Designing a nanobody against thioredoxin domain-containing protein 17

The target is thioredoxin domain-containing protein 17 from Atta, and the sequence used may be just one domain of it.

Target sequence: MVPSIERRYVQGYEKFLEITNLGSPEQPNYVLFTGTKLPDTGKSWCSDCVEAEPFIETGFADAPQGTILLTVEVGNRAFWKDPNCPFRTNRCTRLKVLPTLVKWRTEKRLEGDQLLNSDLIEMLLSDVDAD

The binder is a nanobody with three variable loops, CDR1 to CDR3, supported by a framework.

Starting sequence: QVQLVESGGGLVQPGGSLRLSCAASGFTLDDFVMSWVRQAPGEGFEWVSSITDTDYVVDGDSAKGRFTTSRDDAKNTLYLQMSNLQPEDTGVYYCATFVGPYYPGEADSWGQGTQVTVSS

Here is the predicted structure of the unmutated complex.
């Protein structure tokens, strides 16, 4: 039996804020920040993001039914490399690297090469935020 | 004490304009994402707009093309300039800190609201 999670996809900082704003009735459980997919290949310009994809897919295959994963494509490479990129500068995201997987509404995140580590992904997804 | 106080609401005819203010005390507005949220009678809250700590503004569908959100850091005050107001814009307008999604352990702060009524 394969658990079913809800996957949501947005592009850019505006849509990210819109879907996660105070008025939104449903917040994601996890947010994945990744480089935008190129139209001619269907793959992200971010090679580290592409490399991490199978590990992330495997990790979420066993996630509880009803888990919401929001994938945010941050933009093209030039936009991400701009030091004024809102994903880097705003305190609500403060990204340093792609890919980044955040357990939403917590300080827990996995960044870059950590997402090639199945044990770290499993720990993030099974972690209990009690007390 | 953290406090948000909205003002500037009132009665206006359709097509009119209002400027709402939200004065903050007990914290610095430019440290947070700040939002305008409204509630019409008998309805849930509707997000109007947000402004980030770096002045990046994101508008909800109701605000696009008609409302402008800004912040005056020297006065620690958030503004909502509303134009071309219509009866469906009637409601109580609140300013709020946008702390919940990214600032665990911090409670969201809301003002008391200011009434906007658009009626001919």

Residues are numbered sequentially along each chain, without an antibody numbering scheme. The target site includes a helix bearing Y13, E14, L17 and E18, the loop after it, the stretch from P86 to R94, and the region around W104. All structures and binding effects here are inferred by computation, and none has been observed experimentally. Each candidate is made from the best design so far and compared with it.

What does T to W at position 97, in the binder's CDR3, do? Predicted binding is about the same. The threonine only grazes target L22, and the tryptophan finds no steady partner, so its large ring adds no lasting contact. A like-charge pairing of binder D61 with target E18 disappears without evident benefit. The starting design stays.

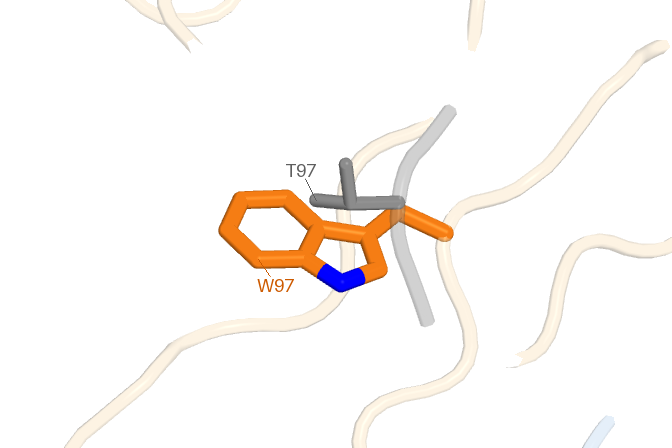
T to W at position 97, with the old side chain gray and the new one orange; target residues, blue in these close-ups, are too distant to appear. Each close-up shows one of several predicted models, with close polar atoms joined by dashes; only those that persist from model to model count as bonds in the text.

How do S to G at position 35 in CDR1 and Y to M at position 56 in CDR2 fare together? They are predicted to weaken binding and are dropped. Binder S35 has no steady target contact, while Y56 rests against target Y13. Losing that aromatic pairing could matter, but so could glycine's flexibility. The candidate's placement is uncertain, and neither replacement can be singled out.

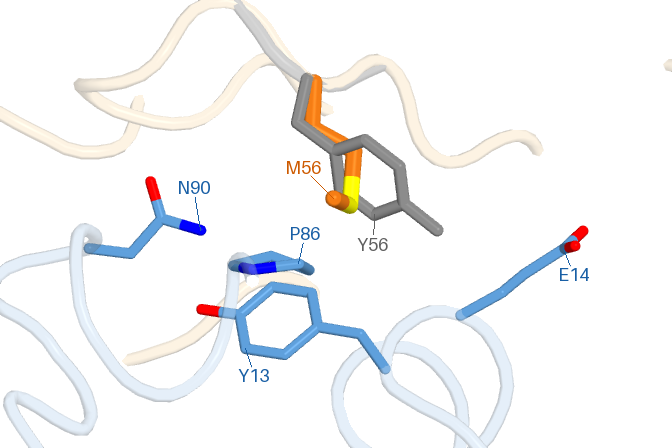
Y to M at position 56, overlaid on the earlier pose, with target Y13, E14, P86 and N90.

What about V to T at position 58, in CDR2? This is a predicted loss, so valine stays. It lies against target E14 and L17. Threonine has a similar shape but swaps a methyl for a hydroxyl, which probably suits the leucine less well, although the new pose is unreliable.

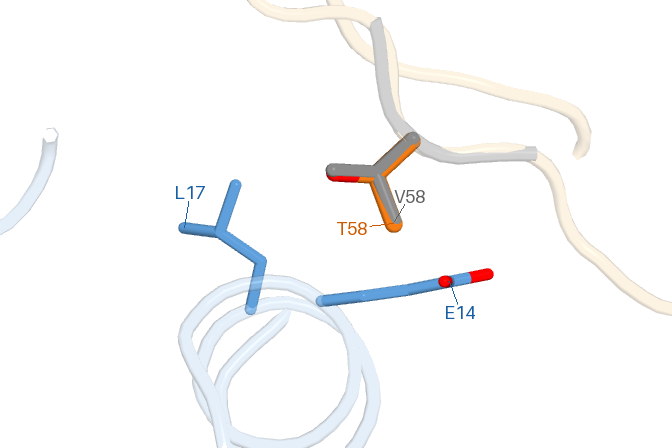
V to T at position 58, overlaid on the earlier pose, with target E14 and L17.

Does Y to S at position 102, in CDR3, matter? Predicted binding hardly changes, and the replacement is not kept. The tyrosine contacts target C92 and T93. Its ring may be dispensable at this stage, but the serine candidate cannot be placed well enough to say why.

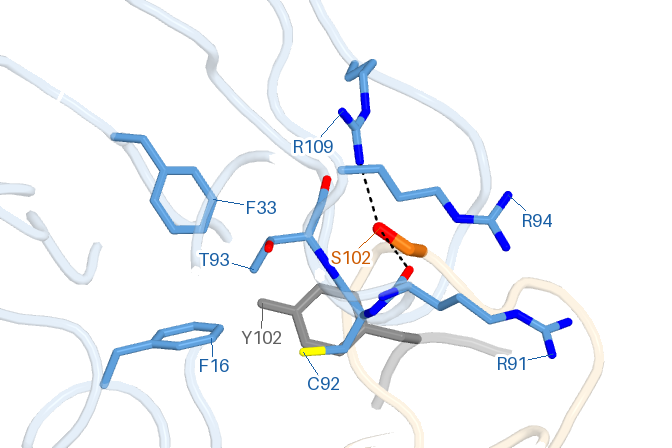
Y to S at position 102, with nearby target residues including R91, C92, T93 and R94.

What follows from F to M at position 98, also in CDR3? The two designs are roughly level by the score, and phenylalanine remains. It touches target L17, T20 and N21. Methionine is also hydrophobic and might fill in, though its pose is uncertain.

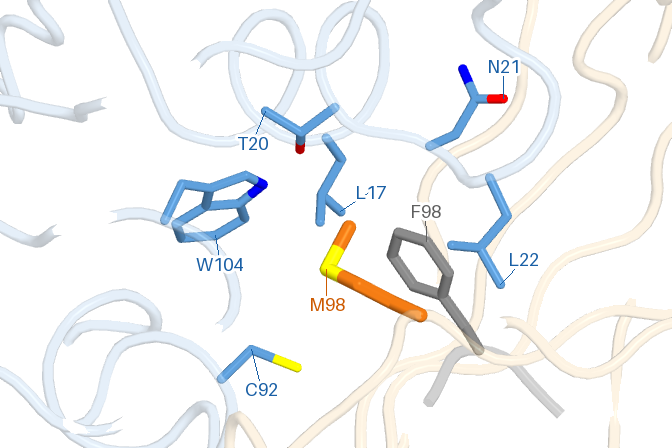
F to M at position 98, with target residues including L17, T20, N21 and L22.

How does V to L at position 33, in CDR1, turn out? It is predicted to strengthen binding and is carried forward. Valine contacts target C92, whereas the longer leucine reaches L17, plausibly a better hydrophobic fit. Elsewhere, binder Y102 meets target R91 and binder W110 meets target G23, while binder F98 leaves target T20.

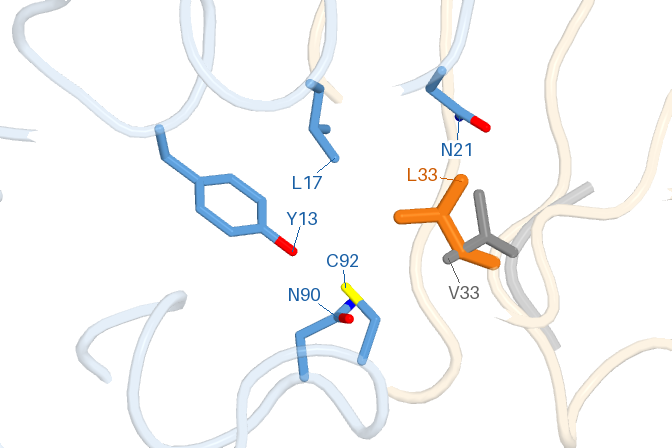
V to L at position 33, with target Y13, L17, N21, N90 and C92.

What is the effect of T to Q at position 52, in CDR2? Predicted binding is stronger, and this becomes the best design so far. Threonine sits against target Y13 and N90. Glutamine keeps both, reaches P86 and hydrogen-bonds to Y13 and T89, so its longer polar side chain seems to bridge two parts of the site. Binder P101 also gains contact with target E107, although binder D53 loses a hydrogen bond to the backbone of target R91.

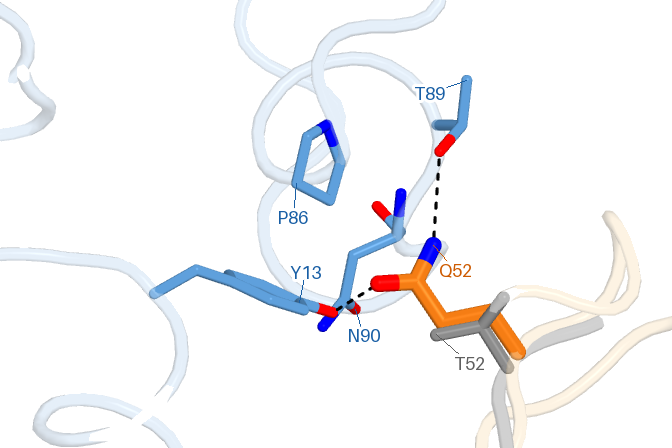
T to Q at position 52, with target Y13, P86, T89 and N90.

And D to S at position 30, in CDR1? The prediction is essentially unchanged, so aspartate stays. Neither residue holds a contact with the target. Neighboring binder D31 gains packing and a backbone hydrogen bond with target R91, to no clear advantage.

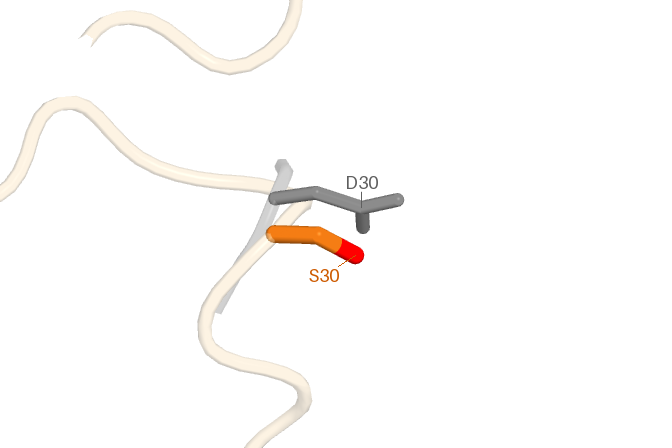
D to S at position 30, with no target residue near enough to draw.

What happens when CDR3 takes both F to Q at position 98 and G to P at position 100? The result is a large predicted gain, and both are kept. Binder F98, by now against target C92 and R105, gives way to a glutamine beside L22. The glycine has no steady contact, but proline nestles against target R91 and C92. Binder V99 gains a backbone hydrogen bond to target R105, and binder P101 meets target R105 and T106, while binder Y102 leaves target R91. Proline may stiffen the loop into a useful shape, but the credit belongs to the pair.

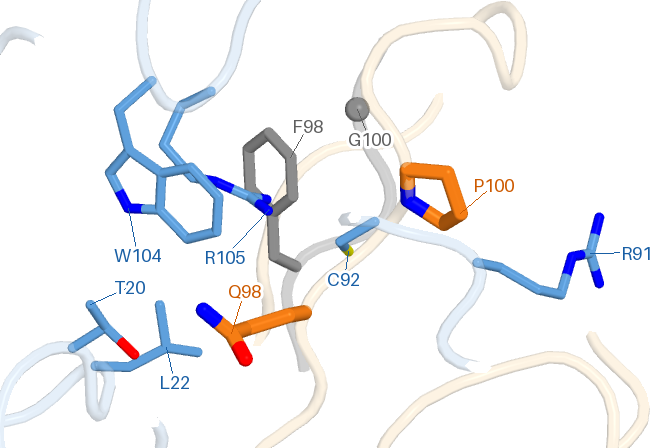
F to Q at position 98 and G to P at position 100, with target residues including L22, R91, C92 and R105.

What does A to T at position 96, at the base of CDR3, bring? The candidate is superior by the score and becomes the best design so far. Both residues merely brush target L22, so the contacts do not explain the result.

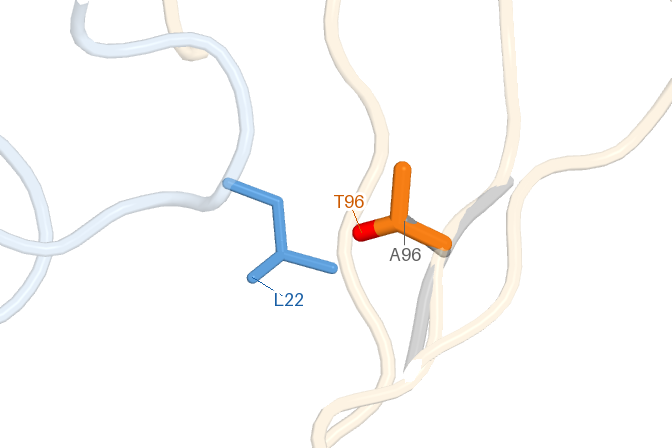
A to T at position 96, with target L22.

How does T to F at position 96 compare? Predicted binding is much weaker, and threonine stays. The ring presses against target N21 and L22, and binder Y102 gains hydrogen bonds to target R94 and the R91 backbone. However, the backbone bond from binder V99 to target R105 is lost. The bulk may displace CDR3, which would make the extra contacts a poor trade.

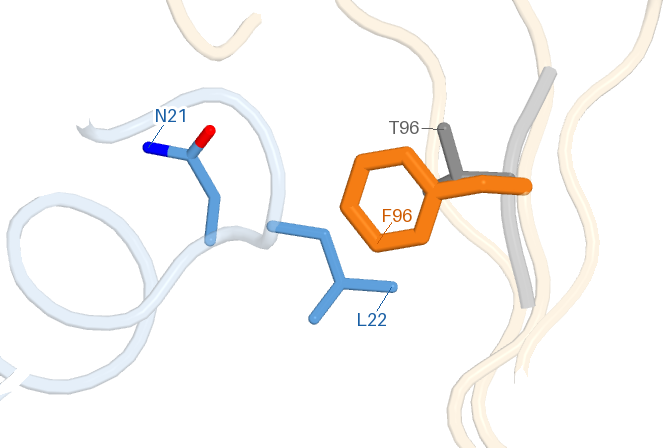
T to F at position 96, with target N21 and L22.

Does D to N at position 53, in CDR2, change anything? Predicted binding stays about level, and aspartate is retained. It lies against target R91 and forms a salt bridge with it, while neutral asparagine only skims T89 and R91. That charge pair apparently contributes little.

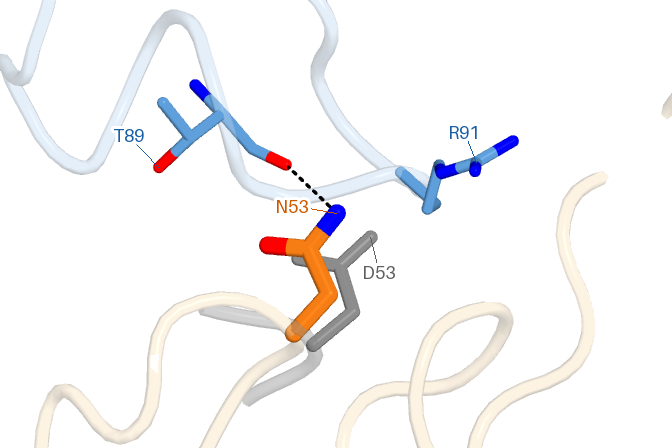
D to N at position 53, with target T89 and R91.

What comes of D to R at position 59 in CDR2 together with D to Y at position 108 in CDR3? This is a large predicted loss, and both are discarded. Either residue at binder position 59 only grazes target E14. Binder D108 contacts target L22 and forms a salt bridge with R105, while tyrosine holds neither. Also lost are the binder's V99 bond to target R105, its Q98 contact with L22 and its D53 salt bridge, although binder Q52 gains a bond to the target P86 backbone. Removing the acid beside R105 is a plausible cause, but it is not tested alone.

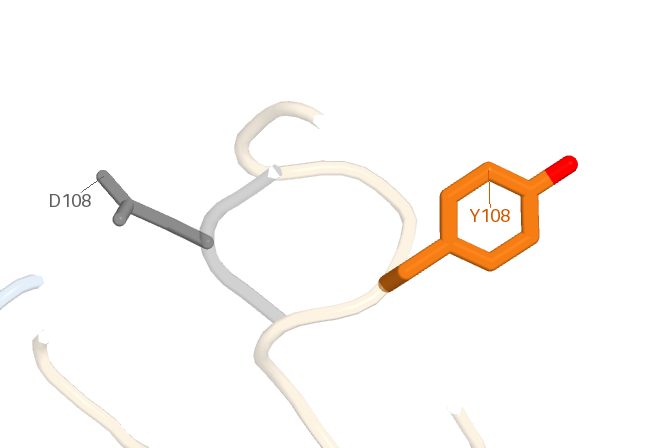
D to Y at position 108, with the old binder overlaid on the new pose and no target residue near enough to draw.

How does Y to E at position 56 fare? It is predicted to weaken binding, so tyrosine stays. The ring lies against target Y13 and P86, whereas glutamate makes no lasting contact. Binder Q52 also loses its hold on target T89 and N90, and new hydrogen bonds from binder D31 and Y102 to target R91 and R94, respectively, do not compensate. This patch seems to favor an aromatic ring, which fits the earlier methionine candidate too.

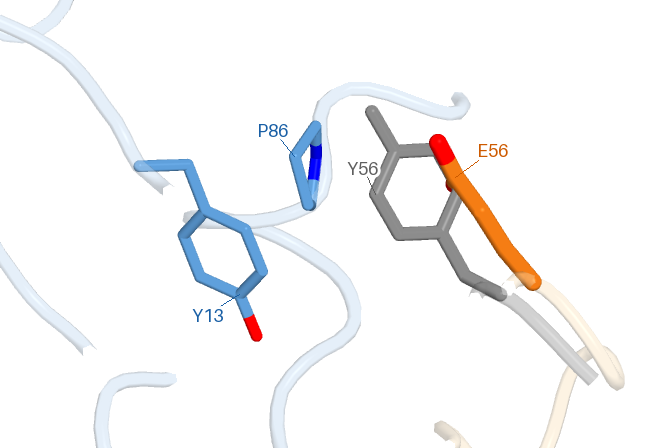
Y to E at position 56, with target Y13 and P86.

What about T to I at position 97? There is no clear predicted change, and threonine remains. Both residues just brush target L22. Binder Y102 gains a bond to the target R91 backbone as binder D53 loses its salt bridge. As with tryptophan, a more hydrophobic residue here appears to offer little.

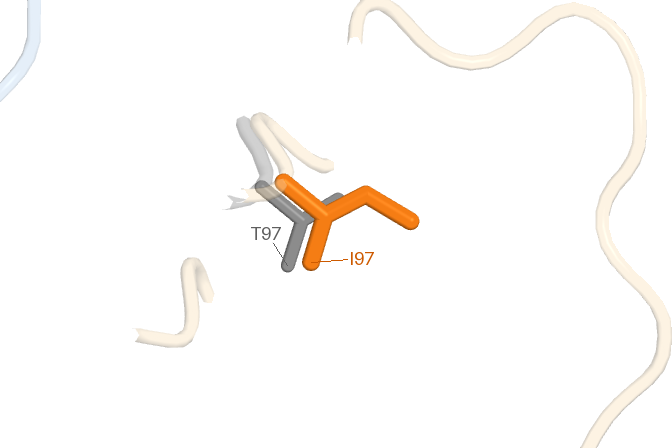
T to I at position 97, with no target residue near enough to draw.

What do T to F at position 54 in CDR2 and P to N at position 100 in CDR3 do together? The candidate is far inferior by the score and is set aside. Binder T54 grazes target T89, and phenylalanine finds no steady partner. Proline fits against target R91 and C92, while asparagine only skims C92. Binder V99 and P101 both lose their contacts with target R105. A loosened CDR3 would account for this, though position 54 may share the responsibility.

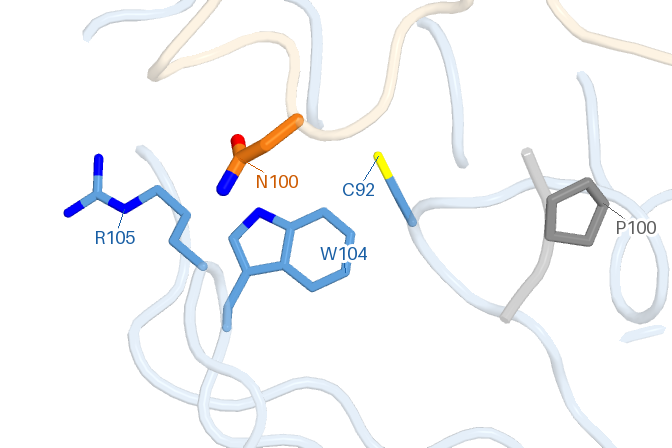
P to N at position 100, with the old binder overlaid on the new pose, and target C92, W104 and R105.

The best design overall carries V to L at position 33, T to Q at position 52, A to T at position 96, F to Q at position 98 and G to P at position 100. Its predicted binding is far stronger than that of the start, and its interface is modelled with confidence.

Final sequence: QVQLVESGGGLVQPGGSLRLSCAASGFTLDDFLMSWVRQAPGEGFEWVSSIQDTDYVVDGDSAKGRFTTSRDDAKNTLYLQMSNLQPEDTGVYYCTTQVPPYYPGEADSWGQGTQVTVSS

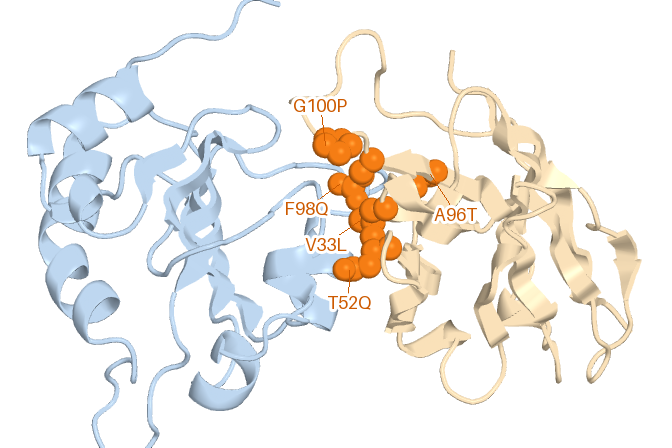
The final complex, with the target pale blue, the binder pale orange and the side chains that differ from the start as orange spheres.

Along the target's helix, the predictions favor hydrophobic side chains around L17, supplied by binder L33, V58 and framework W47. They favor an aromatic ring at binder position 56 against target Y13 and P86, and a glutamine at position 52 that can hydrogen-bond to target Y13 and T89.

In CDR3, they favor Q98 and P100 as a pair, beside target L22 and target R91 and C92 respectively, with a modest threonine at position 96 and probably an acid at position 108 facing target R105. The backbone bond from binder V99 to target R105 appears with the large predicted gain and vanishes in every large predicted loss, so it seems worth preserving. Binder positions 30, 53 and 97 tolerate the replacements tried. The predictions argue against a bulky ring at position 96, a polar threonine at 58, an acid at 56, and combinations that pull CDR3 away from target R105.